The binder covers a patch of strands and adjoining loops on a Cyanovirin-N domain-containing protein from Harpellales, where aromatic side chains lie among acidic and basic ones.

Target sequence: MKSFSLLLACSLSSVFAVEYFQVFSLRSCEGETGRLKPYPNGCDNLEGFKSGAFGNSGKIKLYTESGCSGESFEVDLSKITRSCIGTDIDQTYKSVFYTP

Starting antibody Fv: VH: QITLKESGPTLVKPTQTLTLTCTVSGFSRTFYTVNWIRQPPGKALEWLGVIFLGNDLDYNAAFMSRLTITKDNSKNQVVLTMNNMDPVDTATYYCARLIRTRGSYLLDYWGQGTLVTVSS VL: DIQMTQSPSSLSASVGDRVTITCKASQDIGSELAWYQQKPGKAPKLLIYDASTRQTGVPDRFSGSGYGTDFTFTISSLQPEDIATYFCQQGKDDLATFGQGTKLEIK

Backbone model:
Amino acid sequence: MKSFSLLLACSLSSVFAVEYFQVFSLRSCEGETGRLKPYPNGCDNLEGFKSGAFGNSGKIKLYTESGCSGESFEVDLSKITRSCIGTDIDQTYKSVFYTP
Amino acid sequence: QITLKESGPTLVKPTQTLTLTCTVSGFSRTFYTVNWIRQPPGKALEWLGVIFLGNDLDYNAAFMSRLTITKDNSKNQVVLTMNNMDPVDTATYYCARLIRTRGSYLLDYWGQGTLVTVSS
Amino acid sequence: DIQMTQSPSSLSASVGDRVTITCKASQDIGSELAWYQQKPGKAPKLLIYDASTRQTGVPDRFSGSGYGTDFTFTISSLQPEDIATYFCQQGKDDLATFGQGTKLEIK
Repeated sequence: MKSFSLLLACSLSSVFAVEYFQVFSLRSCEGETGRLKPYPNGCDNLEGFKSGAFGNSGKIKLYTESGCSGESFEVDLSKITRSCIGTDIDQTYKSVFYTP
Repeated sequence: QITLKESGPTLVKPTQTLTLTCTVSGFSRTFYTVNWIRQPPGKALEWLGVIFLGNDLDYNAAFMSRLTITKDNSKNQVVLTMNNMDPVDTATYYCARLIRTRGSYLLDYWGQGTLVTVSS
Repeated sequence: DIQMTQSPSSLSASVGDRVTITCKASQDIGSELAWYQQKPGKAPKLLIYDASTRQTGVPDRFSGSGYGTDFTFTISSLQPEDIATYFCQQGKDDLATFGQGTKLEIK
């Protein structure tokens, strides 16, 4: 007898890319704010931000120039202890690369 | 100086489409996060939706079938469009800015509001 | 989604009375709650944020308290100019979620 519970296999998957990034004009996730849907395994260009909340899964690289070029700062989101990135250093970033 | 101002006031007939414009100033072009909220006479505030950076959007599920929010950064405008208006949609409509301060999200600047009347 | 339940829906009190309004969140929001005053024909005005911090210029008869899911807003001695509707709003996420409001009238 070959009956499957295929309908149970269509239940929610627990493995997703982060749905949204939240970015902020000031350090410590303060000030004016925007939200974007990240491009998985890709670069998102932004005008400029000093901090953000990027979720707790995957990795990001924050770049000081557009197009994910120049110096980068990598964060393994699965290992962070704070939700906000960009608290201690007054640095403006202009792009982010997301690896789910 | 941060300001938001809704267009109007507006009179529409049932089944017509409402278009409201929120003209904003004092915002960074990157952080154009504007909410639309309405208030029927004598009733609670109803959140309609928000437009974020990159034209990312979120809508109240009760309105999403007839609601569209767009923006024109060259004119510093956020536009609300609501199809198939009904007399129950008569309300004051507000646009408002989202900010985060001391770890909390809040709406710090509101437009003065605009009355939309839907009647035959 | 976080839902806010506010009570009472309306309230009638005399000048000088102590007025208390409550909000309950559907999930833990820490201290991330704001209170707004809306006078007739006007946009809402922020009074209190982070549960208990008064906005600059707000009289000290207005106060707030609470943590987690249960929050209280108090006017210690009601004044005639306090006729308004009062709303709570959760500040934990970037979606605006309001309580139903409490319409306050003077006897």

Every structure and outcome here is a computed prediction, untested by experiment. Binder residues carry H: (heavy) or L: (light) and are numbered sequentially along each chain; unprefixed residues are the target's.

## Step 1: H:30 and H:100

What follows from T to K at position H:30 with R to W at position H:100? H:T30 rests against E47, while H:R100 lies on F24 and hydrogen-bonds to the backbones of C29 and G31.

The pair ranks lower than the start and is dropped. No reliable pose emerges to explain why.

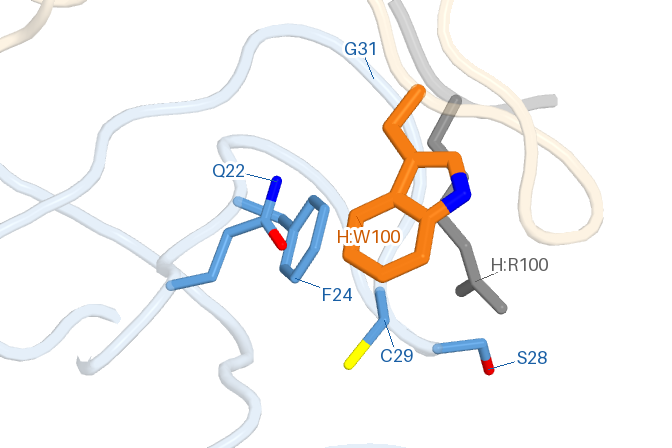
R to W at position H:100 near F24, C29 and G31, with the old side chain gray, the new orange and target residues blue. Dashes in these pictures mark polar contacts in a single prediction; the text follows the consensus of the predictions, so the two can differ.

## Step 2: H:101

Does T to R at position H:101 matter, when the threonine only grazes E30?

It comes out ahead in the prediction and becomes the running best. Arginine also just brushes E30, though longer-range charge attraction may help.

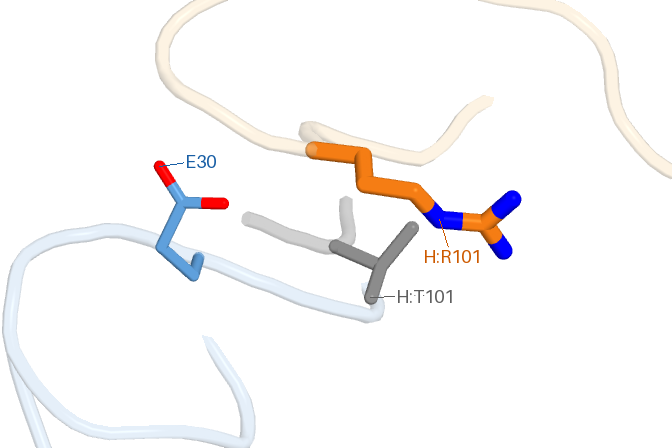
T to R at position H:101 beside E30.

## Step 3: H:27 and H:53

How about F to I at position H:27 with L to M at position H:53? H:F27 skims E32; H:L53 touches L36 and L46 and shares a backbone hydrogen bond with R35.

The calculation favors the pair, and both mutations carry forward. H:I27 makes no steady contact, while H:M53 keeps the backbone bond and meets G34, L46 and E47. The pose shifts, perhaps usefully: H:R29 gains a salt bridge to E32, and H:T30 and H:F31 gain interactions with E47.

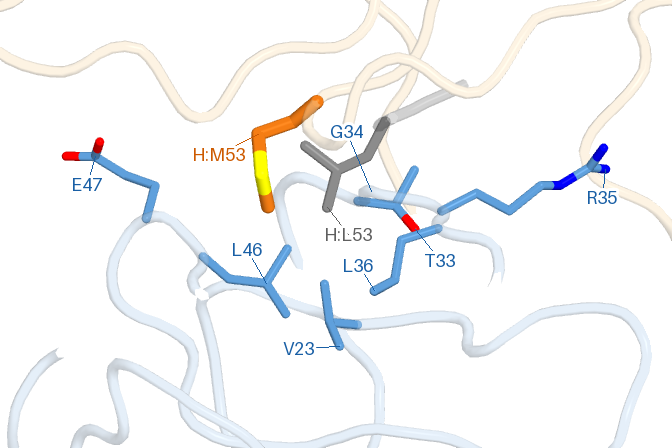
L to M at position H:53 among G34, R35, L36, L46 and E47.

## Step 4: H:52 and L:94

What happens with F to Y at position H:52 and D to L at position L:94? H:F52 covers G34 and R35; L:D94 hydrogen-bonds to Q22 and forms a salt bridge with R35.

This variant ranks far lower. H:Y52 retains only R35, L:L94 touches Y20, and H:L98 and H:Y105 lose packing. The missing salt bridge is a plausible cause, but either mutation could contribute.

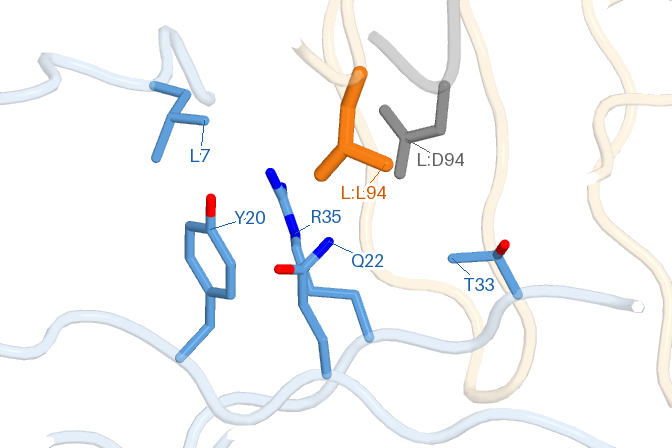
D to L at position L:94 near Y20, Q22 and R35.

## Step 5: H:53

What does M to L at position H:53 do alone? Methionine touches G34, L46 and E47, and its backbone bonds to R35.

The reversal comes out behind, so methionine stays. Leucine contacts only G34, suggesting that a flexible, unbranched chain fits this spot better.

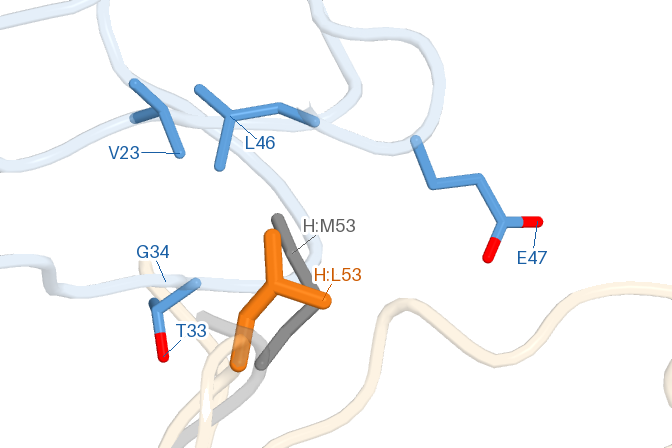
M to L at position H:53 near G34, L46 and E47.

## Step 6: H:100 and H:101

How do R to Y at position H:100 and R to I at position H:101 fare? The first arginine engages F24, C29 and G31; the second grazes E30.

They are strongly disfavored. Tyrosine keeps F24 and G31 and adds T33 but loses the C29 bond, isoleucine hardly touches the target, and H:G103 loses its bond to E30. Removing two positive charges beside an acidic loop probably hurts.

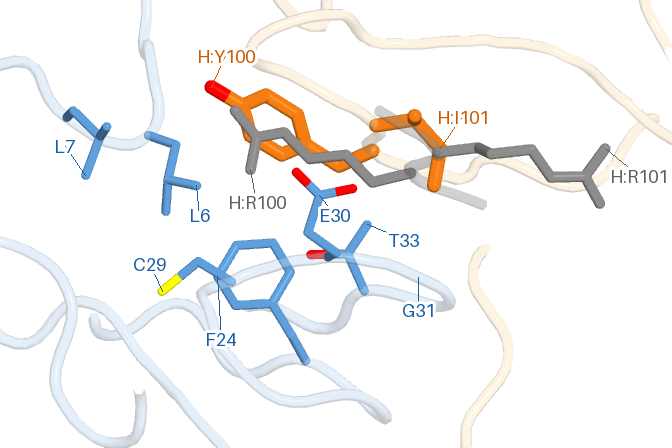
R to Y at position H:100 and R to I at position H:101 near F24, C29, E30 and G31.

## Step 7: H:105

What comes of Y to L at position H:105, whose ring lies against F24 and T33?

The design ranks lower. Leucine scarcely reaches T33, and H:L98 loses its contact there too. Spanning this strand surface seems to take a larger side chain.

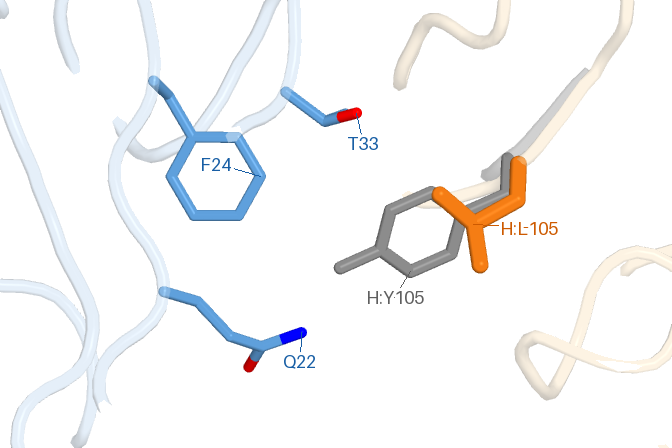
Y to L at position H:105 beside Q22, F24 and T33.

## Step 8: H:29 and H:105

And R to N at position H:29 with Y to V at position H:105? H:R29 pairs with E32 and bonds to the G48 backbone; H:Y105 covers F24 and T33.

The pair falls far behind in the prediction. There is no dependable pose to interpret, although both shorter side chains might fail to reach their partners.

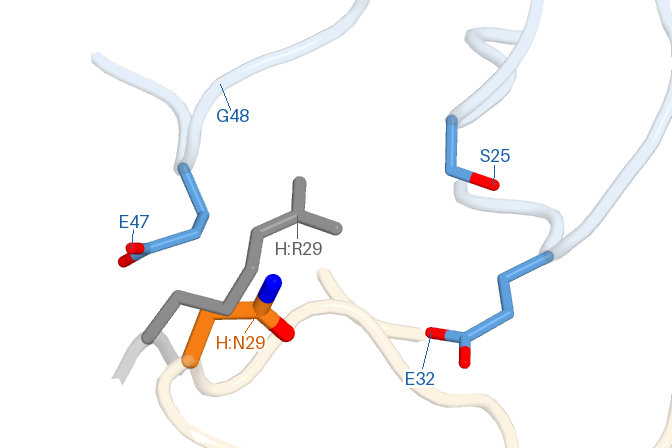
R to N at position H:29 near E32, E47 and G48.

## Step 9: H:31 and H:56

Where do F to R at position H:31 and D to Q at position H:56 lead? H:F31 nestles among V23, F24, S25, E32, T33, E47, G48 and F49; H:D56 forms salt bridges with R35 and K37.

The ranking is about level, and the running best stands. H:R31 packs less widely but takes over the E32 salt bridge from H:R29, while H:Q56 lies along Y20, R35, L36 and K37. Gains may offset losses.

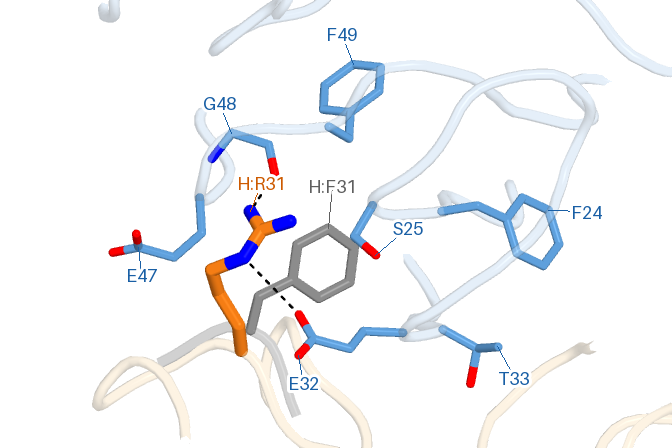
F to R at position H:31 among S25, E32, E47 and G48.

## Step 10: H:31 and H:56

What about F to Y at position H:31 and D to W at position H:56, replacing the same widely packed ring and the partner of R35 and K37?

The calculation has no clear preference, so neither is kept. H:Y31 touches only E47, H:W56 spreads across E19, Y20, R35 and K37, and H:D58 loses its R35 salt bridge. Tryptophan's broad face may compensate.

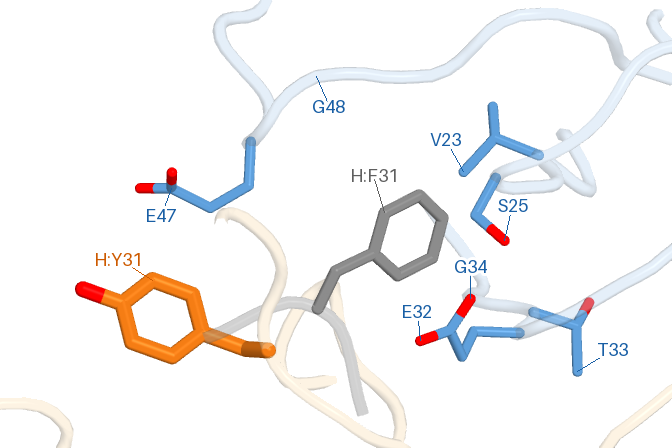
F to Y at position H:31 near V23, E32 and E47.

## Step 11: H:31 and L:94

How does F to S at position H:31 combine with D to L at position L:94? The ring's neighbors include F24 and F49, and the aspartate holds Q22 and R35.

The combination ranks lower. Serine contacts only E47, and leucine touches R35 without pairing with its charge. Lost packing and lost attraction could both matter.

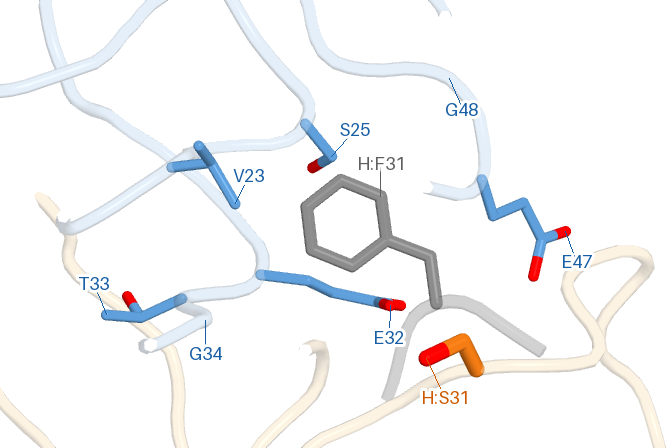
F to S at position H:31 near V23, E32 and E47.

## Step 12: H:52

What does F to Y at position H:52, over G34 and R35, do by itself?

It is disfavored by the calculation. Tyrosine gains a hydrogen bond to R35 but leaves G34, so its hydroxyl may disturb the fit. The larger drop in step 4 suggests that the L:94 mutation added its own cost.

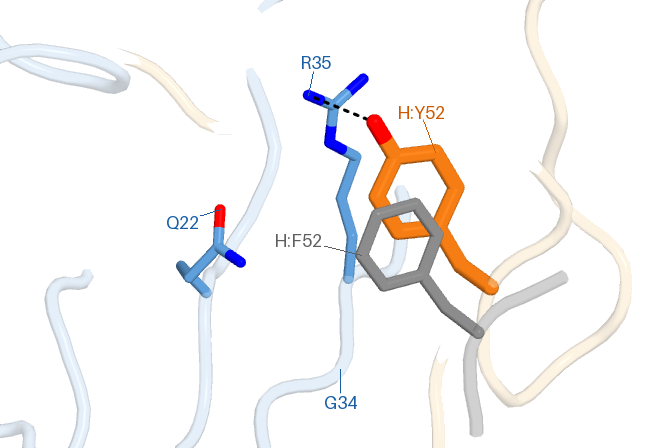
F to Y at position H:52 beside Q22, G34 and R35.

## Step 13: H:58 and H:104

Do D to E at position H:58 and S to T at position H:104 change anything? H:D58 forms a salt bridge with R35; H:S104 has no lasting target contact.

The pair ranks higher and joins the running best. Glutamate keeps the bridge and also packs against R35, H:T104 still lacks a steady contact, and H:Y105 gains Q22. Glutamate's extra reach may help, though neither mutation is tested alone.

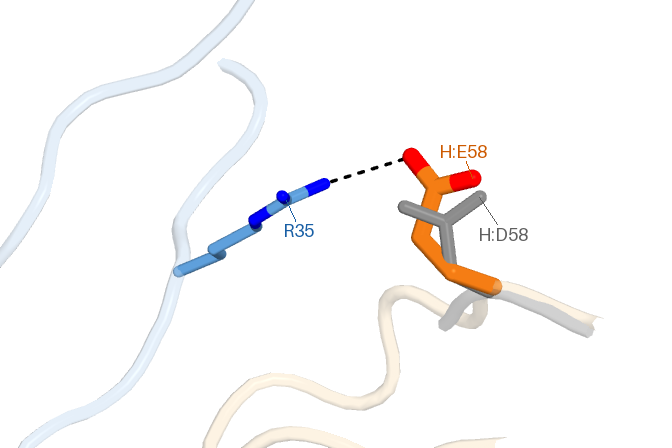
D to E at position H:58 beside R35.

## Step 14: H:29 and H:98

What results from R to Q at position H:29 with L to H at position H:98? H:R29 now touches E47 and bonds to the G48 backbone; H:L98 rests on T33.

The variant comes out behind. Glutamine hydrogen-bonds to E32 and histidine to T33, but these bonds may not repay the lost arginine contacts or the cost of burying polar groups.

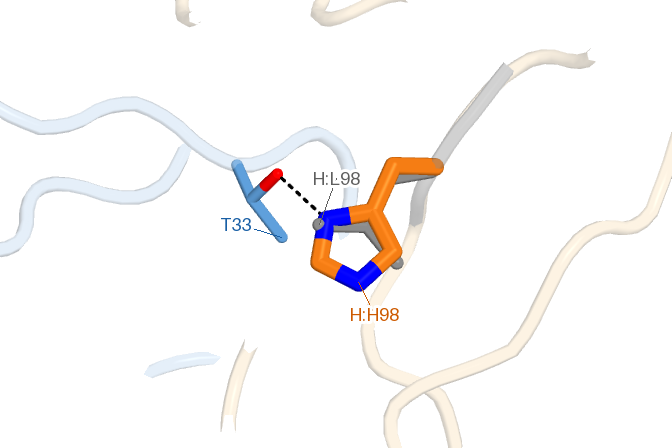
L to H at position H:98 beside T33, with the old binder laid onto the new pose.

## Step 15: H:58

How does E to Y at position H:58 fare, where glutamate pairs with R35?

It ranks lower. Tyrosine touches L7 instead of R35, so the lost salt bridge is the likely cost.

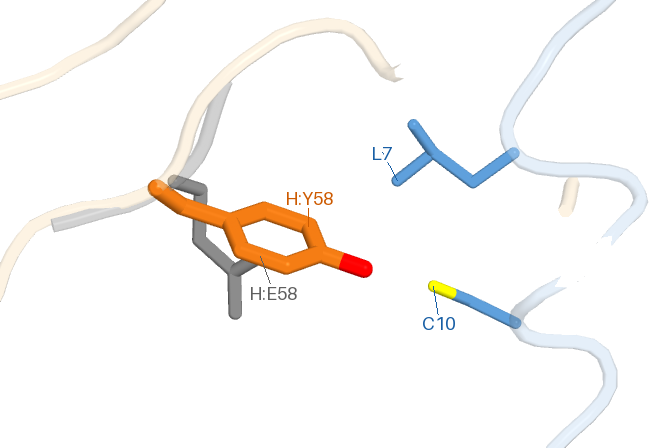
E to Y at position H:58 near L7 and C10, with the old binder overlaid on the new pose.

## Step 16: H:100

What is the effect of R to S at position H:100, which engages F24, C29 and G31?

The design comes out far behind. Serine keeps all three contacts, so these do not explain the drop. Lost charge near E30 and E32 may matter, as may losses elsewhere, including the backbone bond between H:M53 and R35.

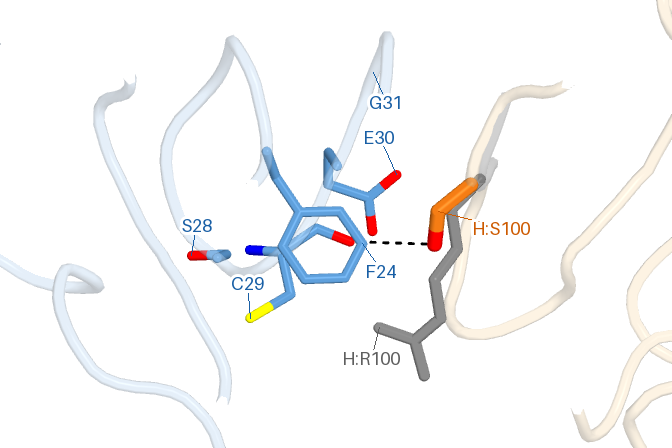
R to S at position H:100 near F24, C29, E30 and G31.

## Step 17: H:29

What does R to K at position H:29 bring, where arginine touches E47 and bonds to the G48 backbone?

The calculation disfavors it. Lysine holds no steady contact, and H:M53 loses its backbone bond. Arginine's reach and hydrogen-bonding geometry appear to count beyond its charge.

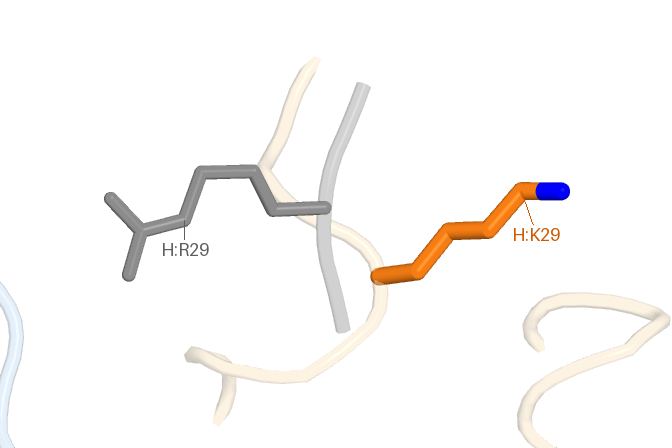
R to K at position H:29, with the old binder overlaid on the new pose.

## The overall best

The design from step 13 ranks far higher than the start, with a confidently predicted interface. It carries H:I27, H:M53, H:E58, H:R101 and H:T104.

Final sequence: VH: QITLKESGPTLVKPTQTLTLTCTVSGISRTFYTVNWIRQPPGKALEWLGVIFMGNDLEYNAAFMSRLTITKDNSKNQVVLTMNNMDPVDTATYYCARLIRRRGTYLLDYWGQGTLVTVSS VL: DIQMTQSPSSLSASVGDRVTITCKASQDIGSELAWYQQKPGKAPKLLIYDASTRQTGVPDRFSGSGYGTDFTFTISSLQPEDIATYFCQQGKDDLATFGQGTKLEIK

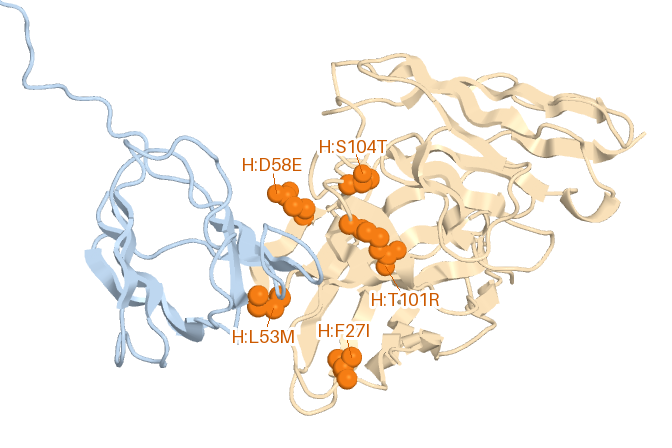
The final complex, with the target pale blue, the binder pale orange and side chains that differ from the start as orange spheres.

## What does this target want from a binder?

The predictions favor arginines at H:100 and H:101 beside the E30 loop, and at H:29 beside E47 and G48. Around R35 they favor acids at H:58 and, less directly tested, L:94. For packing they prefer phenylalanine at H:52, flexible methionine at H:53 and tyrosine at H:105 across F24 and T33. H:F31 packs widely, although other large residues rank about level when H:56 changes too.

The calculations argue against shrinking H:100 or H:105, trading the acids at H:58 or L:94 for hydrophobic residues, and assuming that a similar side chain or an extra hydrogen bond will preserve the fit.